# Side-chain changes in a minibinder against a RecT family protein

The target was a RecT family protein, possibly one domain of it: MTLIEQLGYQQIPANHLKMFFARAEALGLDPQDPGQITLIERKTKNGGKTYTLQVGIGGARRTARRIAKQEGGTYREGEWLYKGIDQSTGEETEWRETWSVARMGYPEFAKATVYRDGEPFEHVVVWDESKQTWGRERNLMPMWEAKPTFMFGKNAAAGAFRKAFPDQLGDVYFDSESFVEEAPAPLRHKATRQDVAQQALSAPAPKKKQEPEPESAGDDDQFVEDVKAALAELTSPEDVTNFMQEIRQDADVPQAVLDLGRTRWNELQEQ

The starting 81-residue minibinder: MSEVEKFVENATPRELFRELFKAMQSVSDEELQKAMEEAKKQLESSPKSIFMDESESNFAFLKHLYKLIKELLEEKEEEEQ

Computed backbone of the complex, before any changes:
């Protein structure tokens, strides 16, 4: 279950959609690419809804590059740095580019630097303030558990980008800065074929999902074959549409399944 | 085929976004909301919509929306004559 998700455009009120498009155009970002920019809906305590503009780090980089070019200036990033107590030695470290959570425990600090026209804009974040957790035991959110230094460094980078480009990014929310309270609040993303198959077979996936589709296991092949067999038994285009509606109610389906449905529907139209 | 229909059929997502953004500036929030509700109805009434993923569905919605806004703008121009 997810408390935050990217909305389809038809679900957004007109004034917010207009604002979203205006902000995407001003930032030079593609509103159809949630890795660059997206709009997040949140419920308020009064039953109302708020809408938050969210930019991915790739979007922030794209905006920074565009602004520097427009102004005839420069943009660069420094390395993400980490600092803390190395649990394997008990000693404090200096700032370092690499950090092994398995050996050293979690870093206490992360630092990012964005250079605008040669001027550094540094931001340091604190692990206990930045980490995203859920539930009474405050377990790390899935992405923070899977890629803690990436998520932590991205939080530092968000602050650095805001400092360097305050007019464009100063009020922009990054995906690594989601609000999390007592309830479980993993960010919803499109389920992949592996996510659906994993729900049928075993424990939750520990890795983050990327926009490009990862390689699937053989369980996806079986699901596609089962759907193909079911579609073959249907005798009208309406039956195909109803079947596809039922499948899609429970989860995102693989592109192969959508293609099979489309093909079968077309076949039955010809009869 | 109308000029609007030819544009929509051939436009890349970025081209459609840019032209839709411009068109949205020429209508009120209320007019936009009504056009969005009609675009949703048109998308949902298509038997092919059930085979679209979320990205395809979003793009199809924007195509319907753009056509509806352009129709509204043409009607306003004719009424002002």
């Amino acid at each position: 279950m997810t408390l935050i998700e990217q909305l389809g455009y038809q679900q957004i009120p007109a004034n917010h959609l207009k604002m979203f498009f205006a902000r995407a155009e001003a930032l030079g970002l593609d509103p159809q690419d949630p890795g660059q920019i997206t709009l997040i809906e949140r419920k308020t305590k009064n039953g109302g809804k708020t809408y938050t503009l969210q930019v991915g780090i790739g979007g922030a980089r794209r905006t920074a590059r565009r602004i520097a070019k427009q102004e005839g200036g420069t943009y660069r990033e420094g390395e993400w740095l980490y600092k803390g107590i190395d649990q394997s030695t008990g000693e404090e470290t200096e700032w370092r580019e690499t950090w092994s959570v398995a050996r050293m425990g979690y870093p206490e600090f992360a630092k990012a630097t964005v250079y605008r026209d040669g001027e550094p804009f540094e931001h340091v974040v604190v692990w206990d303030e930045s980490k995203q957790t859920w539930g009474r035991e405050r377990n790390l959110m899935p992405m923070w558990e899977a890629k803690p230094t990436f998520m932590f460094g991205k939080n530092a980078a968000a602050g650095a980008f805001r400092k360097a480009f305050p007019d464009q990014l100063g009020d922009v929310y990054f995906d690594s800065e989601s609000f999390v309270e007592e309830a479980p609040a993993p960010l919803r993303h499109k389920a992949t074929r592996q996510d659906v198959a994993q729900q049928a077979l075993s424990a939750p996936a520990p890795k983050k999902k990327q926009e490009p589709e990862p390689e699937s296991a053989g369980d996806d092949d079986q699901f596609v074959e089962d759907v193909k067999a079911a579609l073959a038994e249907l005798t009208s285009p309406e039956d195909v549409t109803n079947f596809m509606q039922e499948i899609r109610q429970d989860a995102d389906v693989p592109q192969a399944v959508l293609d099979l449905g489309r093909t079968r529907w077309n076949e039955l139209q010809e009869q | 085929m109308s000029e609007v229909e030819k544009f929509v059929e051939n436009a890349t997502p970025r081209e459609l976004f840019r032209e839709l953004f411009k068109a949205m500036q020429s209508v009120s929030d209320e007019e936009l909301q009504k056009a969005m509700e009609e675009a949703k109805k048109q998308l949902e009434s298509s038997p092919k919509s059930i085979f679209m993923d979320e990205s395809e569905s979003n793009f199809a919605f924007l195509k319907h929306l753009y056509k509806l806004i352009k129709e509204l703008l043409e009607e306003k121009e004719e009424e002002e004559q």

All structures and binding outcomes here are computer predictions, with nothing measured in the lab.

## 1. M24F + I50V + E54L + F61Y

Binder M24 lay against target L17, K18 and F21, and I50 against target M244, Q245 and R248. E54 grazed target Q6, L7 and G8, while F61 rested on target Y9 and Q10.

The result was a predicted gain, and this candidate became the incumbent. F24 and Y61 kept their predecessors' partners. V50 packed against target T241, M244 and Q245, retaining a backbone hydrogen bond to R248. L54 settled on target L7, a plausibly better match for leucine than for charged glutamate, though no single change can take the credit.

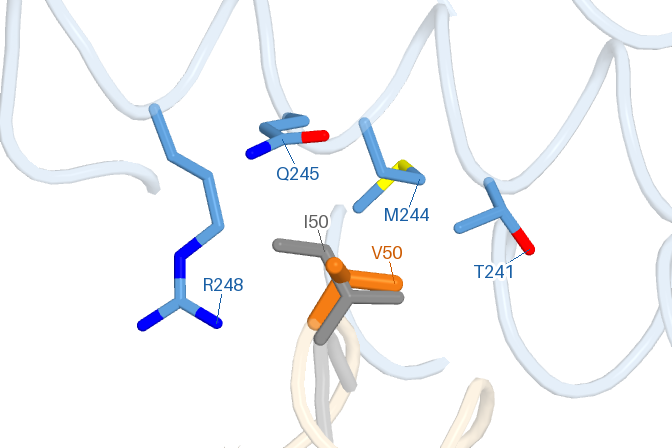
I50V beside target T241, M244, Q245 and R248, with the old side chain gray, the new one orange and target residues blue. In every panel, a dashed line is a polar contact in that particular model; the discussion ignores those that don't recur across predictions.

## 2. E44K + S45N

Neither of these binder helix 3 residues had a lasting target contact.

Predicted affinity was essentially unchanged, and the incumbent stayed. K44 and N45 also remained clear of the target, which probably explains why even a charge reversal mattered so little.

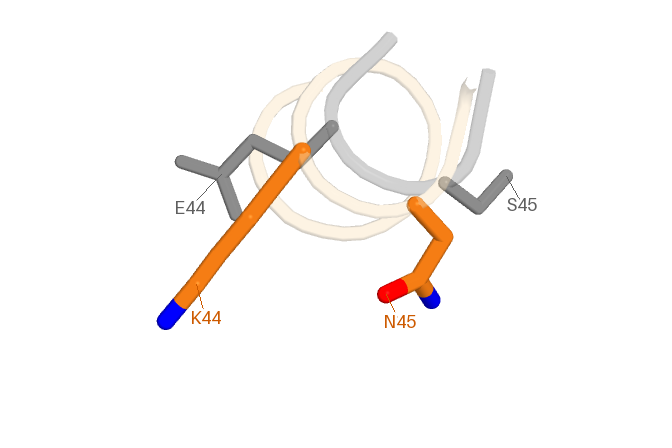
E44K and S45N, with no target residue near enough to draw.

## 3. F17I + L20M + N58L + L62S

In binder helix 2, F17 touched target F21 and P31, and L20 touched target F21. In helix 5, N58 hydrogen-bonded to the target backbone at L7 and Y9, and L62 contacted target Y9 and F21.

The calculation disfavored this candidate. I17 and M20 retained those neighbors, but L58 could not make asparagine's hydrogen bonds. S62 exchanged packing against two aromatics for a hydrogen bond to target Q32. These losses may have outweighed new contacts with target I4.

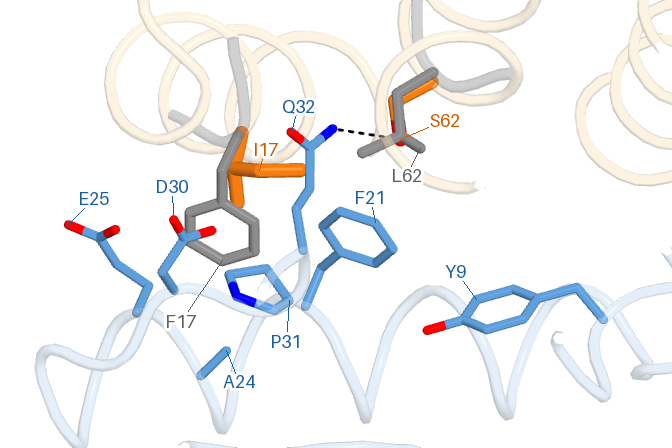
F17I and L62S among target residues including Y9, F21, P31 and Q32.

## 4. P13H + L20R

Binder P13 only brushed target Q32, while L20 leaned on target F21.

A large predicted loss followed, and the model could not place the binder with confidence. Forcing arginine's charge against a hydrophobic ring is a plausible cause, although the histidine may have contributed.

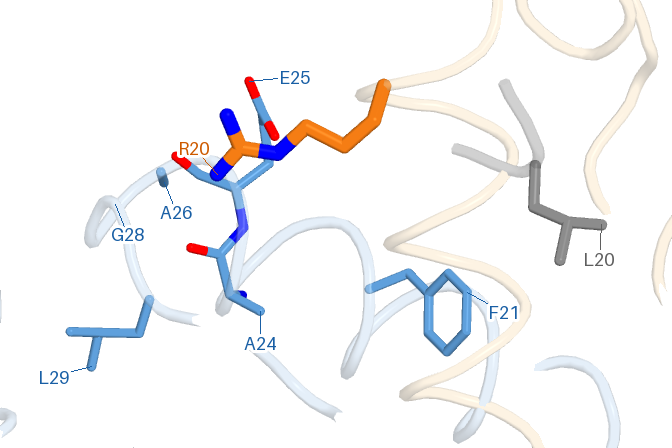
L20R overlaid on the earlier pose, near target F21, A24 and E25.

## 5. P13F + K48E

Binder P13 had just its marginal contact with target Q32, and K48 in helix 4 lay against target W265.

The modelled interface improved, making this the new incumbent. F13 reached target Y9, P31 and Q32, while E48 still touched W265. The larger ring probably covered surface that proline had left exposed, but the charge reversal at 48 was not tested separately.

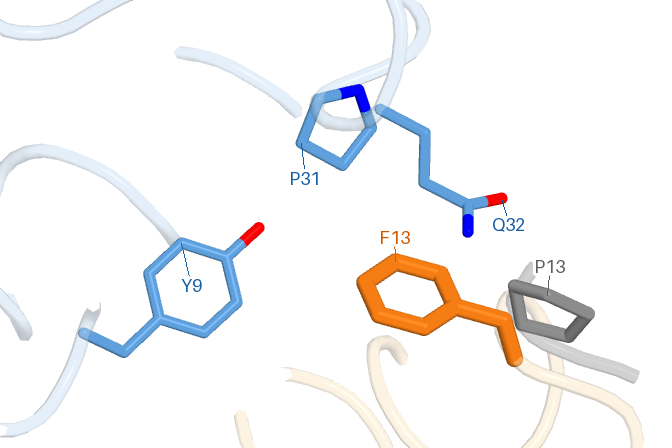
P13F with target Y9, P31 and Q32.

## 6. F24Y + V50Y

Binder F24 sat against target L17, K18 and F21, and V50 against target T241, M244 and Q245.

This candidate was expected to be a weaker binder than the incumbent. Y24 lost target L17 and Y50 lost target M244. Binder L20 also left target F21, and the salt bridge from binder R18 to target E25 disappeared. The added hydroxyl at 24 or the bulk at 50 may have hindered close hydrophobic packing.

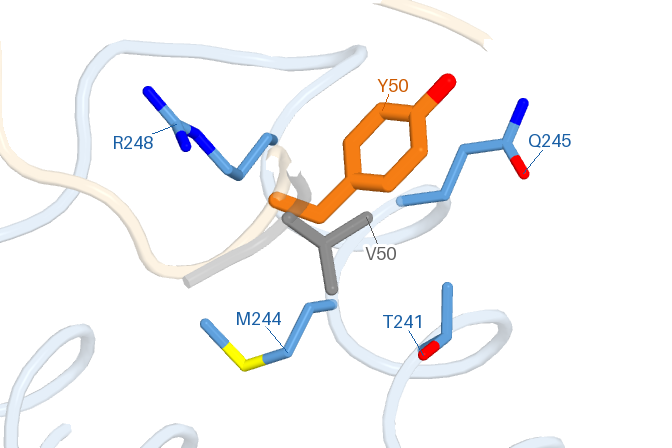
V50Y beside target T241, M244, Q245 and R248.

## 7. F13A + S28Y + K40I + E48I

Binder F13 covered target Y9, P31 and Q32, and loop residue S28 skimmed target K18. K40 touched target Q10, and E48 touched target W265.

Predicted affinity decreased sharply, with no reliable binding pose. Removing the ring at 13 probably hurt, but the earlier design had held its pose with proline there, so the other changes may well have shared the blame.

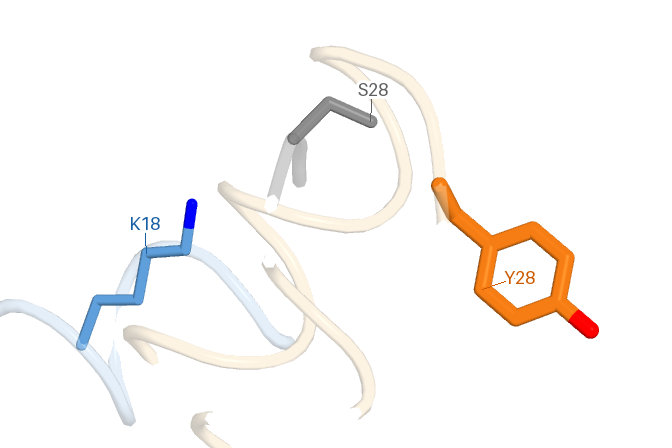
S28Y superimposed on the earlier pose, next to target K18.

## 8. F51A + N58F

Binder F51 nestled among target V240, T241, M244, G261, R262 and W265, and its backbone hydrogen-bonded to R262. N58 packed against target Y9 and bonded to its backbone.

The modelled interface deteriorated badly, and the binder moved. A51 hardly reached R262, while F58 contacted target I4 and Q32 instead of Y9. The pair apparently removed both a hydrophobic anchor and a polar attachment.

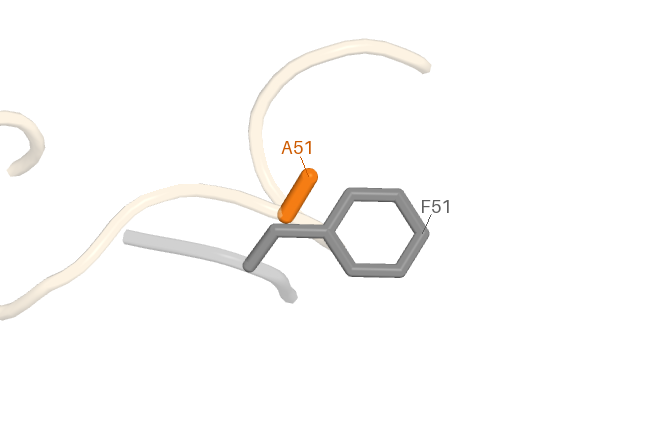
F51A with the old binder overlaid on the new pose and no target residue close enough to draw.

## 9. F51V + N58S

The same binder positions changed: F51, lodged between target M244, W265 and their neighbors, and N58, bonded to the backbone of target Y9.

This was a predicted loss, though milder than the previous one. V51 kept its packing and backbone bond with R262 but reached none of the other partners. S58 touched Y9 without the hydrogen bond, and binder R14 came near the like-charged target R62. Both replacements were probably too short for their sites.

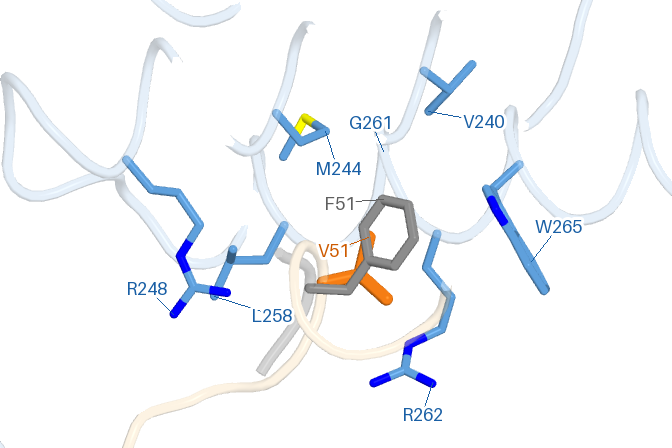
F51V among target V240, M244, G261, R262 and W265.

## 10. F17G + L20N + M36W + N58R

Binder F17 contacted target F21, A24 and P31, with L20 also on target F21. M36 lay against target A14 and L17, and N58 bonded to the backbone of target Y9.

The calculation strongly disfavored the set and found no trustworthy pose. Glycine and asparagine likely stripped hydrophobic cover from target F21, and glycine also tends to destabilize helices. Crowding by tryptophan or arginine could have added to this.

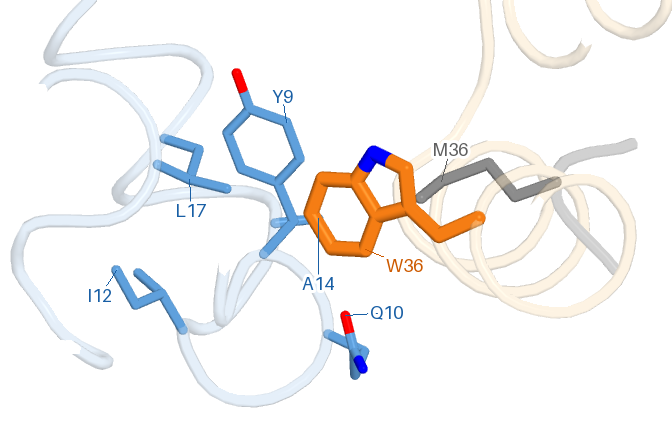
M36W near target Y9, Q10, I12, A14 and L17.

## 11. R14K + N58D + Y61G + L62K

Binder R14 made glancing contact with target D30. N58, Y61 and L62 all met target Y9, with Y61 also reaching target Q10 and L62 target F21.

A much weaker binder was expected, and its placement was uncertain. R14K was conservative, so the helix 5 changes are the likelier cause. Aspartate lacks asparagine's hydrogen-bond donor, glycine removes the ring, and lysine puts a charge against aromatic surface.

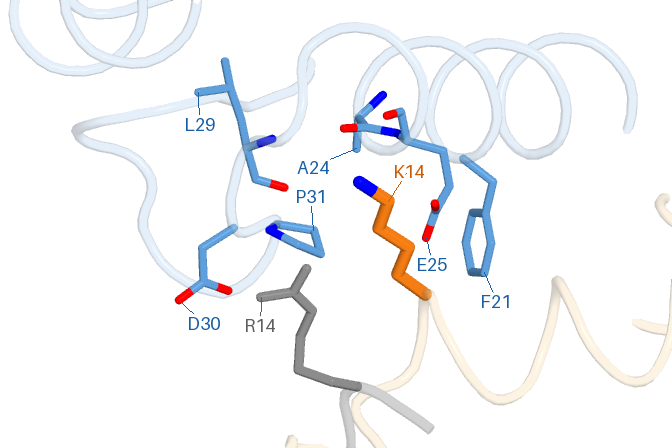
R14K overlaid on the earlier pose, near target E25, D30 and P31.

## 12. K40A + N58Q

Binder K40 rested on target Q10, and N58 had its hydrogen bond to the backbone of target Y9.

Predicted affinity decreased. A40 still touched Q10 and Q58 still touched Y9, but the hydrogen bond was gone, as was binder F13's contact with Y9. Glutamine's extra methylene may have misplaced the amide, although a cost from K40A cannot be excluded.

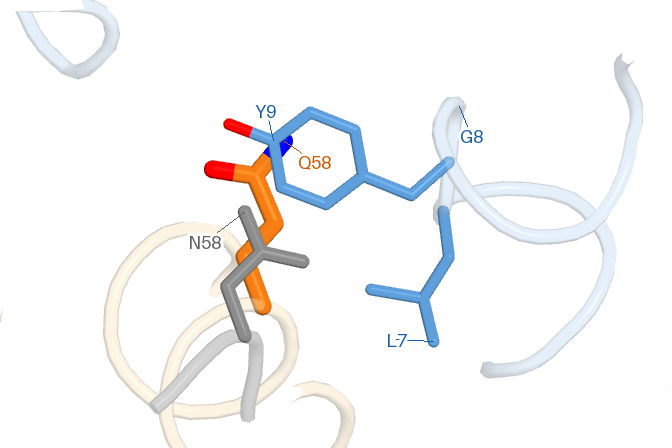
N58Q beside target L7, G8 and Y9.

## 13. S45N + S49A

Binder S45 had no persistent target partner, and S49 only just reached target R248.

The calculation showed no clear preference, so the incumbent was retained. N45 stayed off the target and A49 remained marginal to R248, suggesting that neither serine hydroxyl contributed much.

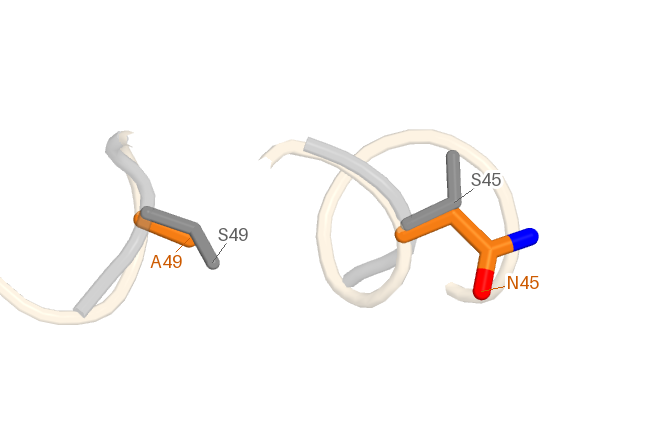
S49A and S45N, with no target residue within drawing range.

## 14. F17H + M52S + N58Q + E80N

Binder F17 touched target F21, A24 and P31. The backbone of loop residue M52 hydrogen-bonded to target R248, N58 bonded to the backbone of target Y9, and E80 had no stable contact.

The predicted loss was large and came with a shifted pose. H17 no longer reached A24, and Q58 again lacked the hydrogen bond, while S52 preserved its bond. A polar ring at 17 may have compounded the loss at 58.

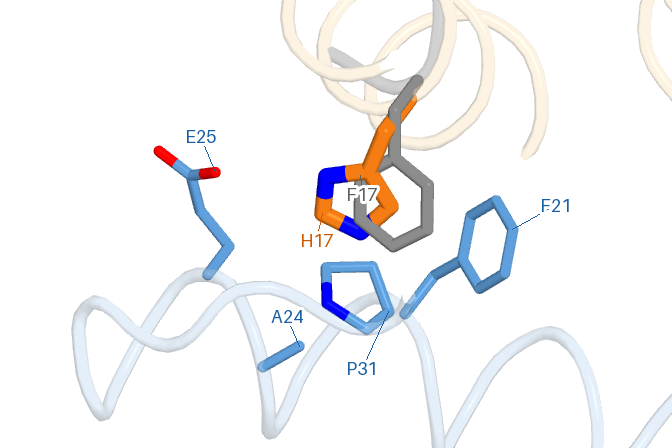
F17H with target F21, A24, E25 and P31.

## 15. M52D + Y61R

Binder M52 held target R248 through its backbone, and Y61 lay against target Y9 and Q10.

The modelled interface deteriorated severely as the binder shifted. D52 kept the backbone bond and formed a salt bridge with target R262, but binder E56 lost its own bridge to that arginine. R61 found no lasting partner, and binder F13 and L54 left target Y9 and L7, respectively. Exchanging one salt bridge for another apparently could not offset the lost packing.

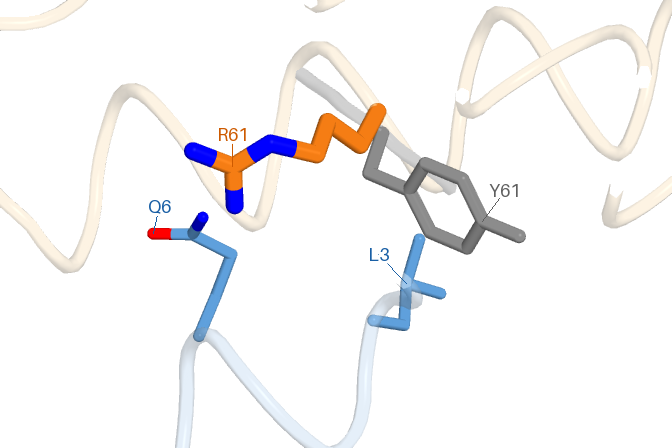
Y61R near target L3 and Q6, with the old binder overlaid on the new pose.

## What the predictions favor

The best design was candidate 5, carrying P13F + M24F + K48E + I50V + E54L + F61Y. It had a confidently modelled interface and was predicted to bind more strongly than the start.

Its sequence: MSEVEKFVENATFRELFRELFKAFQSVSDEELQKAMEEAKKQLESSPESVFMDLSESNFAYLKHLYKLIKELLEEKEEEEQ

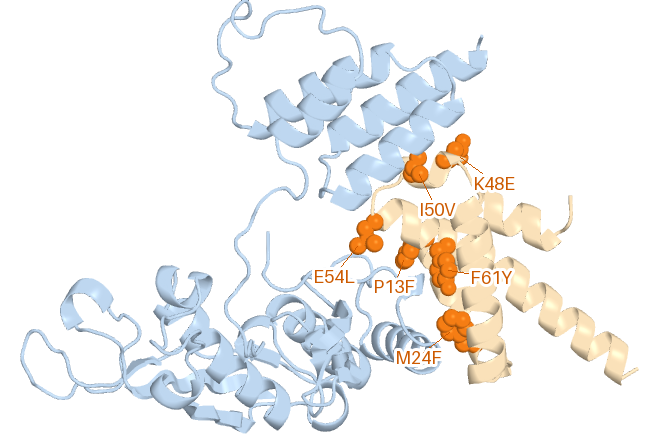
The final complex, with the target pale blue, the binder pale orange and side chains that differ from the start as orange spheres.

The predictions favor hydrophobic cover over the target's N-terminal region. Binder F17, L20, F21, F24 and L62 surround target F21, binder F13 and Y61 meet target Y9, and binder L54 meets target L7. Binder L32 and M36 cover target A14. At the target's C-terminal helices, the preference is for a large aromatic at binder 51, between target M244 and W265, beside a compact hydrophobic residue at 50.

Among polar contacts, asparagine at binder 58 appears worth keeping for its bond to the backbone of target Y9. Every candidate replacing it was disfavored, though always with other changes present. The model also pairs binder R18, D29 and E56 with target E25, K18 and R262, respectively, none of which was changed directly.

Binder 44, 45 and 49 tolerated the changes tried. Since changes came in groups, individual preferences remain inferences, but the calculations argue against shrinking F51, putting tyrosines at 24 and 50 together, or placing glycine, polar or charged residues at 17, 20 and 62, or glycine or arginine at 61.